# Notebook: nanobody mutations against stage II sporulation protein P

An exposed phenylalanine on a helix was the landmark of this site: a large aromatic surface, ringed by nonpolar and charged neighbours. It belongs to stage II sporulation protein P from Peribacillus, a cell-wall-degrading enzyme used in spore formation. The binder was a nanobody. A computational model supplied the interfaces and scored the changes in binding; nothing here was measured.

Target sequence: MNETVNPPKNITLVGAELSSKLNEKNINALHSDTDFEQKLRNRKLDYSKSYDISREEVQRALDKNKDLKLIIDIHRDTIPKEESTVKIDGKNYVKVVLYVSKANKTYFAQSLNLAKTLNDELEKMNPGLSRGVILKDSPNTYNQDIFPELALISVGGPENTLEEEYRTIEKIAEVIQKVTNE

Starting nanobody: EVQLVESGGGLVEAGGSLRLSCVASGLTFSDYAMAWFRQVPGQEREFVSHITRSGGSTYYADSVKGRFTISRDNAKNAMYLQMNELKPDDTAVYYCAAVRSLFWPNVDGSGRAFWGQGTQVTVSS

The two are predicted to dock like this:
């Protein structure tokens, strides 16, 4: 789930921050929150809490937005702060990991390419920020079977502060800007 | 018209090696990530290996890791699969696929992956 033992509002705020940073960079982005849907028409980024519920939300977003190019599903892992944190230029950042479902036979190569592309750029621009790309050995497709460019991203763990997460979100937004402009 | 043409398949004894090639035309090759899949008749297509657009990152299915090496030459519009220590279980039709990184029309999935016709690899015991 995107929300773990900590209050669900924390991960929702992380998704809203990413959407805000993308819009500042002239990338049309929507957070899965009613407040954003009325303002944007083009490119959308979704946030979801459970894969059963999120599947319906992803399908609705795809049905409503035929020009949707990227979906970001953001959550946290249950790992200790020592594993989820890196210090860059004297400041703490949460580490990022990207997940790819091995059960996703429909778009496995596309999902893997998206994750590898994002990961490689994250590390190039911010050495140490990524925990890499992890292939999930589970029957769950994590909705990667219904849209080829759905990135399943974990940003830190339950012991990380919102400030640390927002620093990392800025870097993720920079990477998305770079790869979408290419 | 986009075309992906595989070559290099054939019959080889167990423990032997083969090198597959996939040559692309009708697309800007460097815009595409490349993958190898294989299929045994009556079974689902199985992922083998993947390489990013630049060649900077690769991935291998567990069944071939350490034995197969994927590479690409963007100047020649070509991708390769070096297959070493071949086993009878590697017998299949091998397909190359081109997938566009961050390619995004939602209208039709047909432009999201291009497939070659396949090349037969047969590994005898």
């Amino acid at each position: 789930m995107n929300e773990t033992v900590n209050p669900p509002k924390n991960i929702t705020l992380v998704g809203a921050e990413l959407s805000s940073k993308l819009n500042e960079k002239n990338i049309n982005a929507l957070h899965s929150d009613t407040d954003f849907e009325q303002k944007l028409r083009n490119r959308k980024l979704d946030y979801s809490k459970s894969y059963d519920i999120s599947r319906e939300e992803v399908q609705r977003a795809l049905d409503k937005n035929k020009d949707l190019k990227l979906i970001i599903d953001i959550h946290r892992d249950t790992i200790p702060k020592e594993e989820s944190t890196v210090k860059i230029d004297g400041k703490n950042y949460v580490k990022v990991v990207l997940y790819v479902s091995k059960a996703n036979k429909t778009y496995f190569a596309q999902s893997l390419n998206l994750a590898k592309t994002l990961n490689d750029e994250l590390e190039k621009m911010n050495p140490g920020l990524s925990r890499g790309v992890i292939l999930k050995d589970s029957p769950n497709t994590y909705n990667q079977d219904i849209f080829p460019e759905l990135a399943l991203i974990s940003v830190g763990g339950p012991e990380n502060t919102l400030e640390e997460e927002y620093r990392t979100i800025e870097k993720i937004a920079e990477v998305i800007q770079k790869v979408t402009n290419e | 018209e986009v075309q992906l043409v595989e070559s290099g398949g054939g019959l080889v004894e167990a423990g032997g090696s083969l090198r597959l090639s996939c040559v692309a035309s009708g697309l800007t090759f460097s815009d595409y990530a490349m993958a190898w899949f294989r299929q045994v008749p009556g079974q689902e297509r199985e992922f083998v290996s993947h390489i990013t657009r630049s060649g900077g990152s690769t991935y291998y299915a567990d069944s071939v890791k350490g034995r197969f090496t994927i590479s690409r030459d963007n100047a020649k519009n070509a991708m390769y699969l070096q297959m070493n220590e071949l086993k009878p279980d590697d017998t299949a039709v091998y397909y190359c696929a081109a997938v566009r990184s961050l390619f995004w029309p939602n209208v039709d999935g047909s432009g999201r992956a291009f497939w070659g016709q396949g090349t037969q690899v047969t590994v005898s015991s």

Residues are numbered sequentially along each chain, not by an antibody scheme. The landmark is target Phe108. In the starting model, binder Phe47 and Tyr59 lay against it, and Tyr59 also reached Leu112 and Leu135. Nearby, binder Ser57 hydrogen-bonded to target Lys116, and binder Arg53 formed a salt bridge with target Glu182. The long CDR3 loop supplied Val99, Ser101 and Leu102. This was the first parent sequence.

## p.Ser57Asn + p.Phe103Leu + p.Ala113Leu

This variant combined p.Ser57Asn in CDR2 with p.Phe103Leu and p.Ala113Leu in CDR3. It scored far below the parent sequence, which was kept. Ser57 had hydrogen-bonded to target Lys116, while Phe103 and Ala113 had only grazed Glu149 and Gln110. The model found no reliable placement for the variant, so its new contacts could not be read. The larger asparagine may have crowded the Lys116 contact, but the three mutations were not separated.

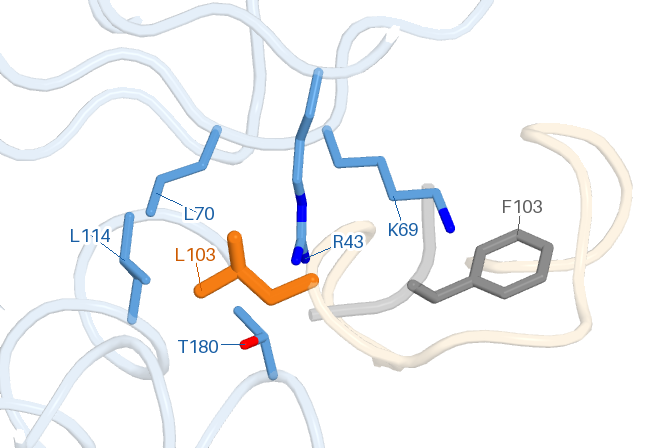
Close-up of p.Phe103Leu laid onto the earlier pose, with the old side chain gray, the new one orange and target residues, including Leu70, Leu114 and Thr180, blue. Throughout, dashed lines are the polar contacts of just the one model drawn; only those that persist from model to model count as bonds in the text.

## p.Thr52Pro + p.Tyr59Asn + p.Leu102Phe

Here p.Thr52Pro and p.Tyr59Asn changed CDR2, and p.Leu102Phe changed CDR3. Predicted binding was much weaker, and the parent sequence stayed. Tyr59 had covered target Phe108, Leu112 and Leu135; Leu102 had rested on Val179; Thr52 had made only slight contacts. No dependable pose emerged. Asparagine lacks tyrosine's aromatic bulk, a likely cost on this nonpolar surface, though the other two mutations may have contributed.

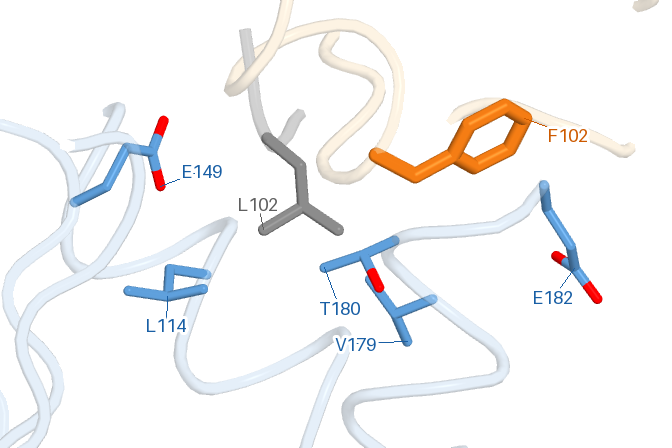
Close-up of p.Leu102Phe, with target Leu114, Glu149, Val179, Thr180 and Glu182 drawn.

## p.Thr52Ser + p.Phe103Leu + p.Trp104Met

The next variant joined p.Thr52Ser in CDR2 to p.Phe103Leu and p.Trp104Met in CDR3. It was far superior by the score and became the new parent sequence, carrying all three mutations forward. The binder shifted on the target. Leu103, where phenylalanine had merely brushed Glu149, now nestled among Lys69, Leu70, Leu114, Val179 and Thr180. Met104 lightly met Val179 and Glu182, whereas Trp104 had made no lasting contact; Ser52 made none.

Elsewhere, Phe37 gained Phe108, Phe47 gained Leu135 and Glu44 gained Lys105. Ala33 and His50 lost their packing on Asn113, and Leu102 left Val179. Leucine's compact, nonpolar side chain probably suited its new surroundings, but the gain belonged to the trio.

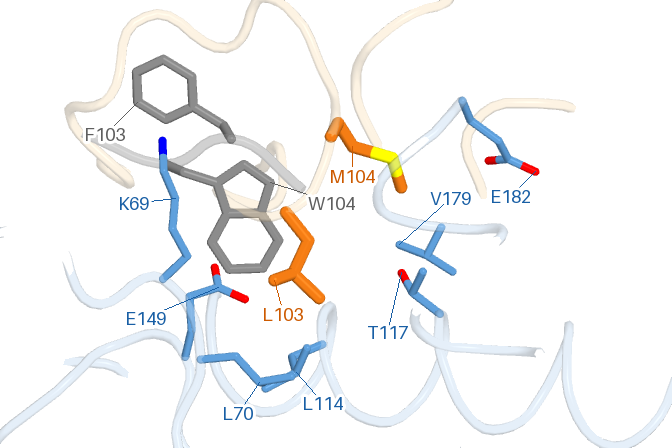
Close-up of p.Phe103Leu and p.Trp104Met, with the old binder laid onto the new pose and target Leu70, Leu114, Val179 and Glu182 among the residues drawn.

## p.Arg100Met

The single mutation p.Arg100Met, in CDR3, was predicted to be severely harmful, so the parent sequence was unchanged. Arg100 had only skimmed target Asn113, and the methionine variant gave no trustworthy pose. Methionine removes a positive charge, which may have mattered, but so slight a contact does not explain so large a loss.

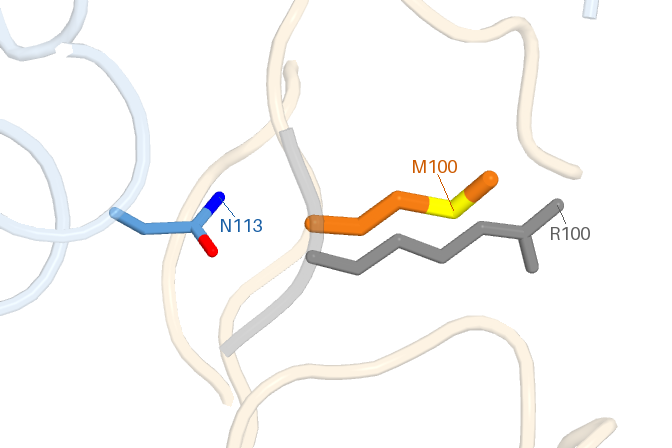
Close-up of p.Arg100Met, with target Asn113 drawn.

## p.Arg53Lys

In CDR2, p.Arg53Lys was inferior by the score, a plain loss rather than a collapse, and was not adopted. Arg53 had held target Glu182 in a salt bridge; Lys53 only touched it. Tyr59 also lost its packing on Val133. Since lysine keeps the positive charge, arginine's larger charged group was probably better suited to holding Glu182.

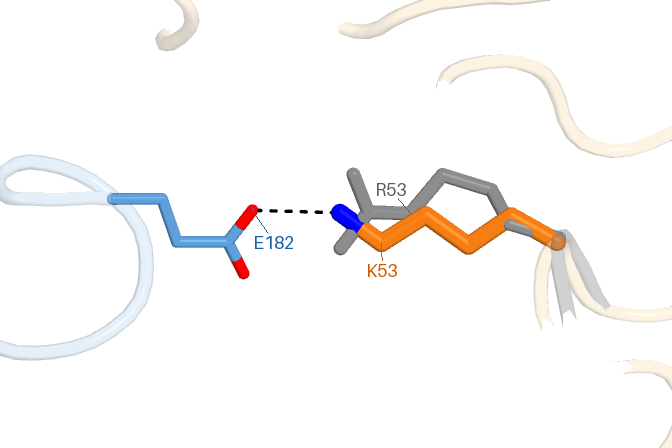
Close-up of p.Arg53Lys, with target Glu182 drawn.

## p.Arg112Ser

The CDR3 mutation p.Arg112Ser was predicted to be harmless: it scored level with the parent sequence, which was retained. Both arginine and serine made only a light contact with target Gln110, so little was probably at stake. Tyr59 lost Val133 here too, suggesting that this contact alone was not decisive.

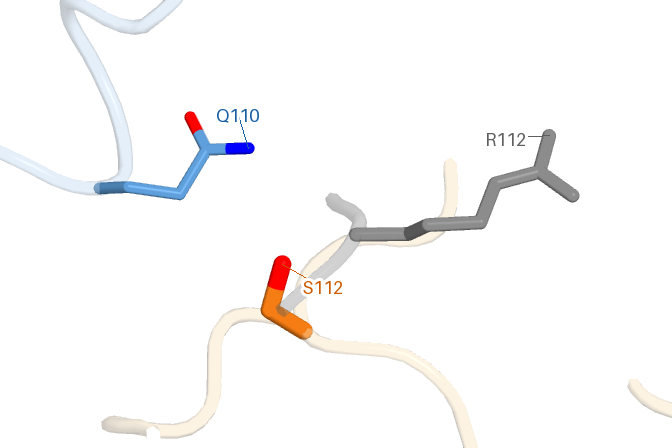
Close-up of p.Arg112Ser, with target Gln110 drawn.

## p.Val99Gln

With p.Val99Gln in CDR3, the variant scored far below the parent sequence and was set aside. Val99 had sat against target Ala109, Gln110 and Asn113. Its replacement left the model without a convincing interface. Glutamine is longer and polar, so it was probably a poor substitute for a small nonpolar side chain beside Ala109.

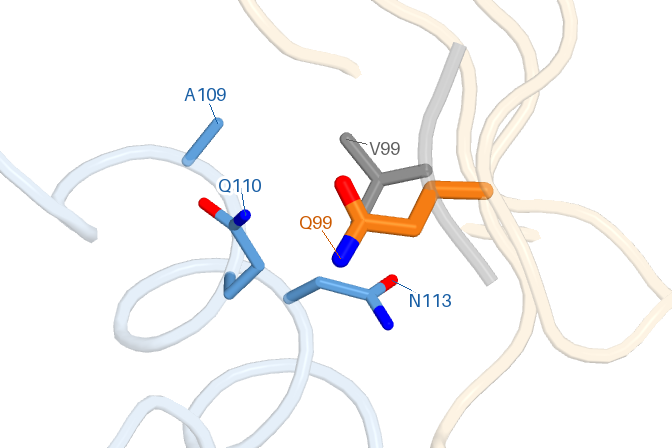
Close-up of p.Val99Gln, with target Ala109, Gln110 and Asn113 drawn.

## p.Ala33Asn + p.Arg100Tyr + p.Arg112Asn

This variant paired p.Ala33Asn in CDR1 with p.Arg100Tyr and p.Arg112Asn in CDR3. Its predicted binding was far weaker, and the parent sequence remained in place. Ala33 and Arg100 had each lightly met target Asn113, and Arg112 had met Gln110. No new contacts could be trusted. Losing Arg100's charge again accompanied a heavy loss, but the larger Asn33 could equally have been responsible.

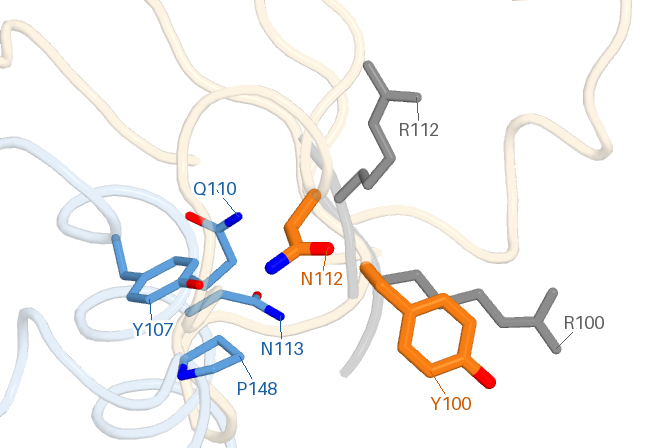
Close-up of p.Arg100Tyr and p.Arg112Asn laid onto the earlier pose, with target Tyr107, Gln110, Asn113 and Pro148 drawn.

## p.Ser110Arg

The mutation p.Ser110Arg, late in CDR3, was predicted to be helpful, and it joined the parent sequence. Neither serine nor arginine made a lasting contact with the target. Leu102 gained packing on Lys69, while Val99 lost Gln110. These small exchanges do not explain the improvement.

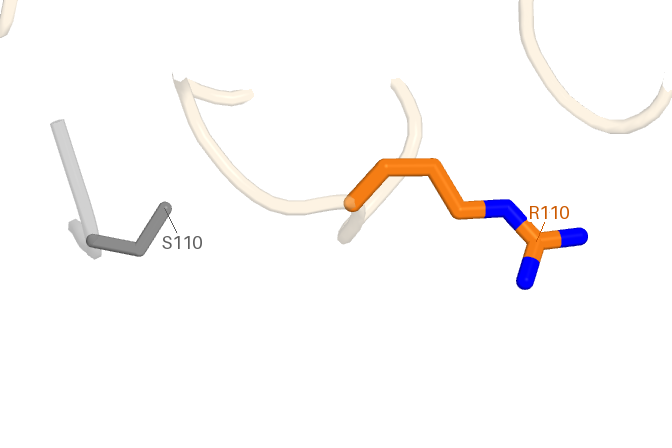
Close-up of p.Ser110Arg, with the old binder laid onto the new pose and no target residue near enough to be drawn.

## p.Leu103Gly

Replacing the CDR3 leucine through p.Leu103Gly was strongly harmful by prediction, and the parent sequence was kept. Leu103 had packed against target Lys69, Leu70, Val179 and Thr180; Gly103 made no stable contact. Ser101 gained a hydrogen bond to Asn113, and Leu102 moved onto Leu70 and Leu114, but Leu102 gave up Lys69, its packing on Glu149 and its backbone hydrogen bond to Glu149. Glycine has no side chain to cover the nonpolar surface, and the neighbours' gains evidently did not compensate.

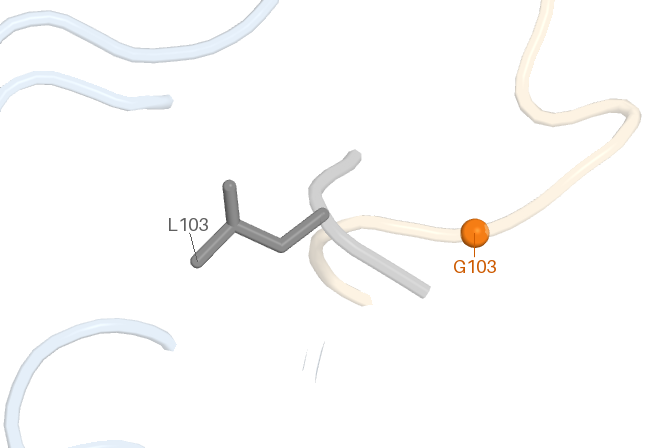
Close-up of p.Leu103Gly, with the old binder laid onto the new pose and no target residue near enough to be drawn.

## p.Ser57Asp

In CDR2, p.Ser57Asp made predicted binding much weaker and was not carried forward. Ser57 had hydrogen-bonded to both Lys116 and Asp120 of the target. The aspartate variant had no dependable pose. A negative charge might have welcomed Lys116, but repulsion from Asp120 probably worked against it.

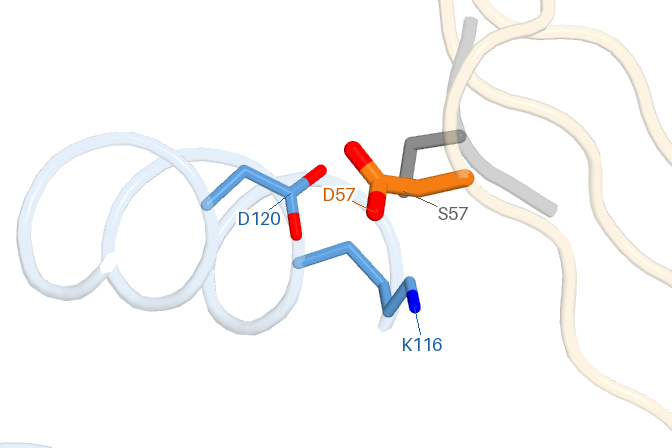
Close-up of p.Ser57Asp, with target Lys116 and Asp120 drawn.

## p.Val99Thr + p.Leu103Phe + p.Asn106Val

Three CDR3 mutations, p.Val99Thr, p.Leu103Phe and p.Asn106Val, together scored far below the parent sequence, which stood. Val99 had packed on target Ala109 and Asn113, and Leu103 on Lys69, Leu70, Val179 and Thr180; Asn106 had touched nothing consistently. The resulting interface was too uncertain to interpret. Threonine's added polarity and phenylalanine's added bulk were both plausible causes, but this variant could not divide the blame.

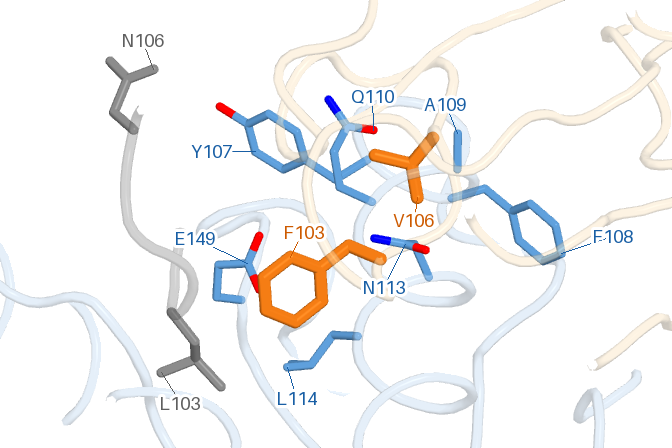
Close-up of p.Leu103Phe and p.Asn106Val laid onto the earlier pose, with target Phe108, Asn113, Leu114 and Glu149 among the residues drawn.

## p.Ser101Asp

The CDR3 mutation p.Ser101Asp was markedly inferior by the score, leaving the parent sequence as it was. Ser101 had hydrogen-bonded to target Glu149. With aspartate, the model lost confidence in the pose. Placing a second negative charge near Glu149 probably created repulsion where the neutral serine had been compatible.

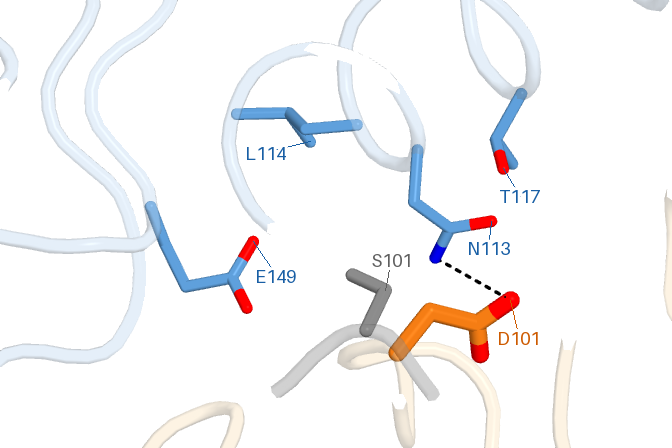
Close-up of p.Ser101Asp, with target Asn113, Leu114, Thr117 and Glu149 drawn.

## p.Arg53Leu + p.Ser101Asn + p.Pro105Gln

This variant carried p.Arg53Leu in CDR2 and p.Ser101Asn and p.Pro105Gln in CDR3. It was predicted to be very harmful and was dropped. Previously, Arg53 had bridged to target Glu182, Pro105 had rested against the same residue, and Ser101 had hydrogen-bonded to Glu149. No clear pose replaced that arrangement. Leucine cannot form a salt bridge, a likely part of the loss, but the share due to each mutation remained unknown.

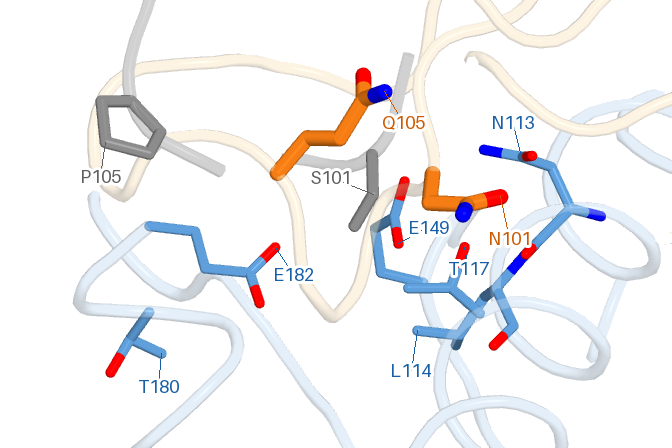
Close-up of p.Ser101Asn and p.Pro105Gln laid onto the earlier pose, with target Asn113, Glu149, Thr180 and Glu182 among the residues drawn.

## p.Tyr59Lys

On its own, p.Tyr59Lys in CDR2 scored far below the parent sequence and was rejected. Tyr59 had packed on target Leu112, Lys116, Val133 and Leu135, and its side chain had hydrogen-bonded to Val133's backbone. The lysine variant yielded no reliable pose. Exchanging an aromatic ring for a positive charge probably suited neither the nonpolar residues nor Lys116.

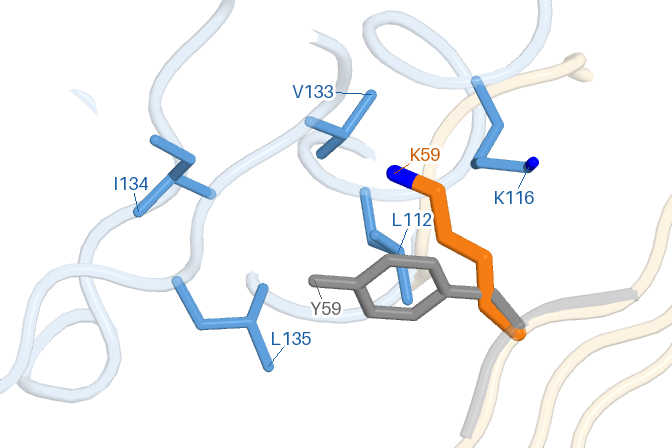
Close-up of p.Tyr59Lys laid onto the earlier pose, with target Leu112, Lys116, Val133, Ile134 and Leu135 drawn.

## p.Arg53Lys + p.Thr58Ser + p.Leu102Phe

Two CDR2 mutations, p.Arg53Lys and p.Thr58Ser, were combined with p.Leu102Phe in CDR3. Predicted binding fell sharply, so the parent sequence persisted. Arg53 had bridged to target Glu182, Thr58 had lightly met Lys116, and Leu102 had packed on Lys69 and Glu149 while its backbone hydrogen-bonded to Glu149. The new pose was unreliable. p.Arg53Lys alone had cost less, so the bulkier Phe102 may have added to the damage, though p.Thr58Ser was not ruled out.

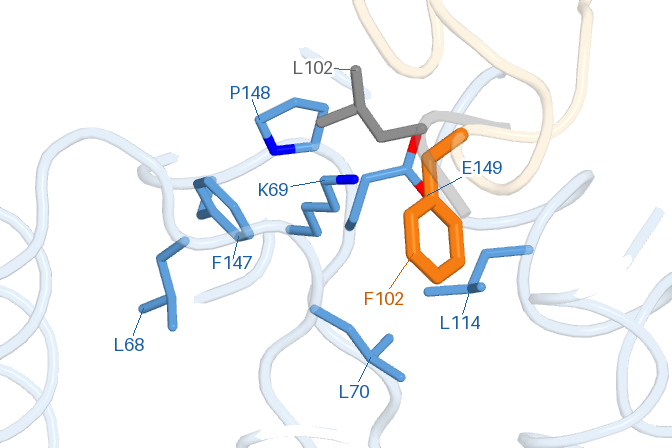
Close-up of p.Leu102Phe, with target Lys69, Leu70, Leu114 and Glu149 among the residues drawn.

## p.Leu103Phe

Tested alone in CDR3, p.Leu103Phe was far inferior by the score, and the parent sequence was preserved. Phe103 still packed on target Val179 and Thr180 and added Leu114 and Glu149, but lost Lys69 and Leu70. Leu102 also left Lys69, Met104 left Val179, and Val99 gained Gln110. The larger aromatic side chain was probably a poorer fit than leucine, despite its many contacts.

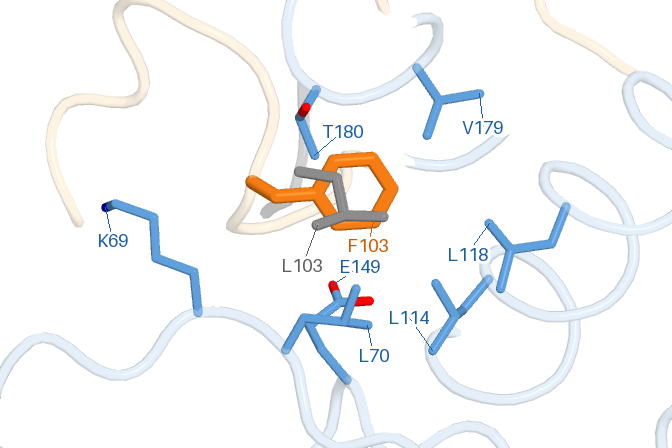
Close-up of p.Leu103Phe, with target Lys69, Leu70, Glu149, Val179 and Thr180 among the residues drawn.

## p.Ala113Leu

At the end of CDR3, p.Ala113Leu gave stronger predicted binding and entered the parent sequence. Ala113 had packed on target Gln110; Leu113 made only light contacts with Ala109 and Gln110. The clearer gains lay elsewhere: Arg53 packed on Glu182 as well as bridging to it, Arg100's side chain hydrogen-bonded to Glu182's backbone, and Pro105 met Asn181. Val99 lost Ala109. Leucine's extra nonpolar bulk may have favoured this arrangement indirectly, but the contacts do not prove it.

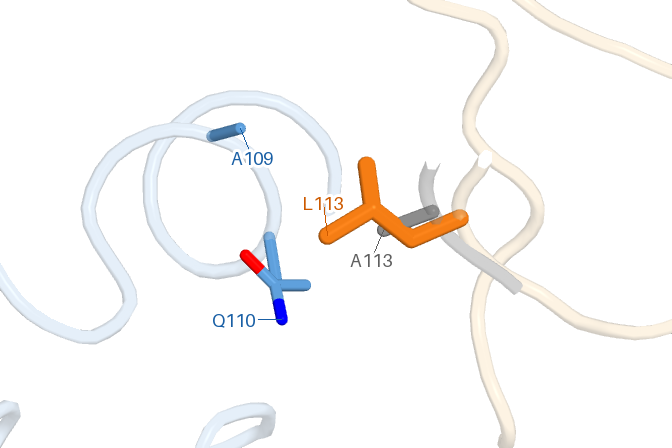
Close-up of p.Ala113Leu, with target Ala109 and Gln110 drawn.

## The best design

The last parent sequence was the best overall, scoring far above the starting nanobody with a confidently predicted interface. It carried p.Thr52Ser, p.Phe103Leu, p.Trp104Met, p.Ser110Arg and p.Ala113Leu.

Final nanobody: EVQLVESGGGLVEAGGSLRLSCVASGLTFSDYAMAWFRQVPGQEREFVSHISRSGGSTYYADSVKGRFTISRDNAKNAMYLQMNELKPDDTAVYYCAAVRSLLMPNVDGRGRLFWGQGTQVTVSS

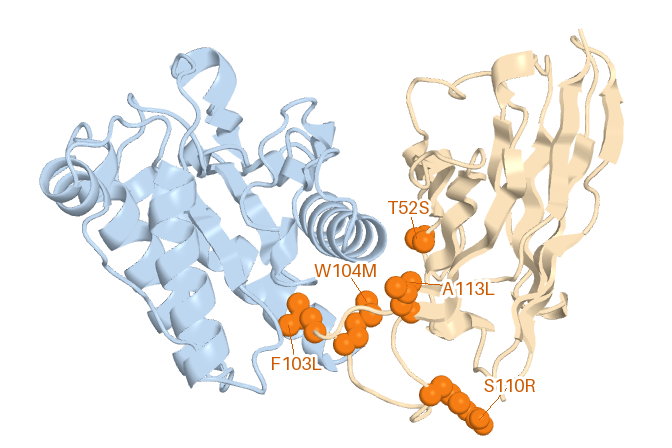
The whole final complex, with the target pale blue, the binder pale orange and the side chains that differ from the start shown as orange spheres.

## What this target wants from a binder

The predictions favored leucine at binder position 103, against target Leu70, Ile176, Val179 and Thr180. Phenylalanine and glycine each failed there alone. Tyrosine at 59 suited the surface formed by Leu112, Lys116 and Leu135; lysine was strongly disfavored, and asparagine failed only in company. Phe37 and Phe47 covered Phe108 in the final model, but neither was tested.

Polar positions were exacting. Arginine at 53 was preferred to lysine for Glu182. Small, neutral serine was favored at 57, near Lys116 and Asp120, and at 101, near Glu149; aspartate was heavily penalized at both. Val99 should stay small and nonpolar, since glutamine failed alone. Arg100 is worth keeping, though its importance exceeded what its contacts explained.

Some lessons stay provisional. Phenylalanine at 102 failed twice, but always with other mutations, and the separate contributions of Ser52 and Met104 are unknown. Arg110 and Leu113 helped without a clear contact-based reason, while position 112 tolerated serine. Overall, the predictions favored a compact nonpolar CDR3 tip, an aromatic CDR2 anchor and arginine facing Glu182, and they warned against extra negative charge near Asp120 or Glu149.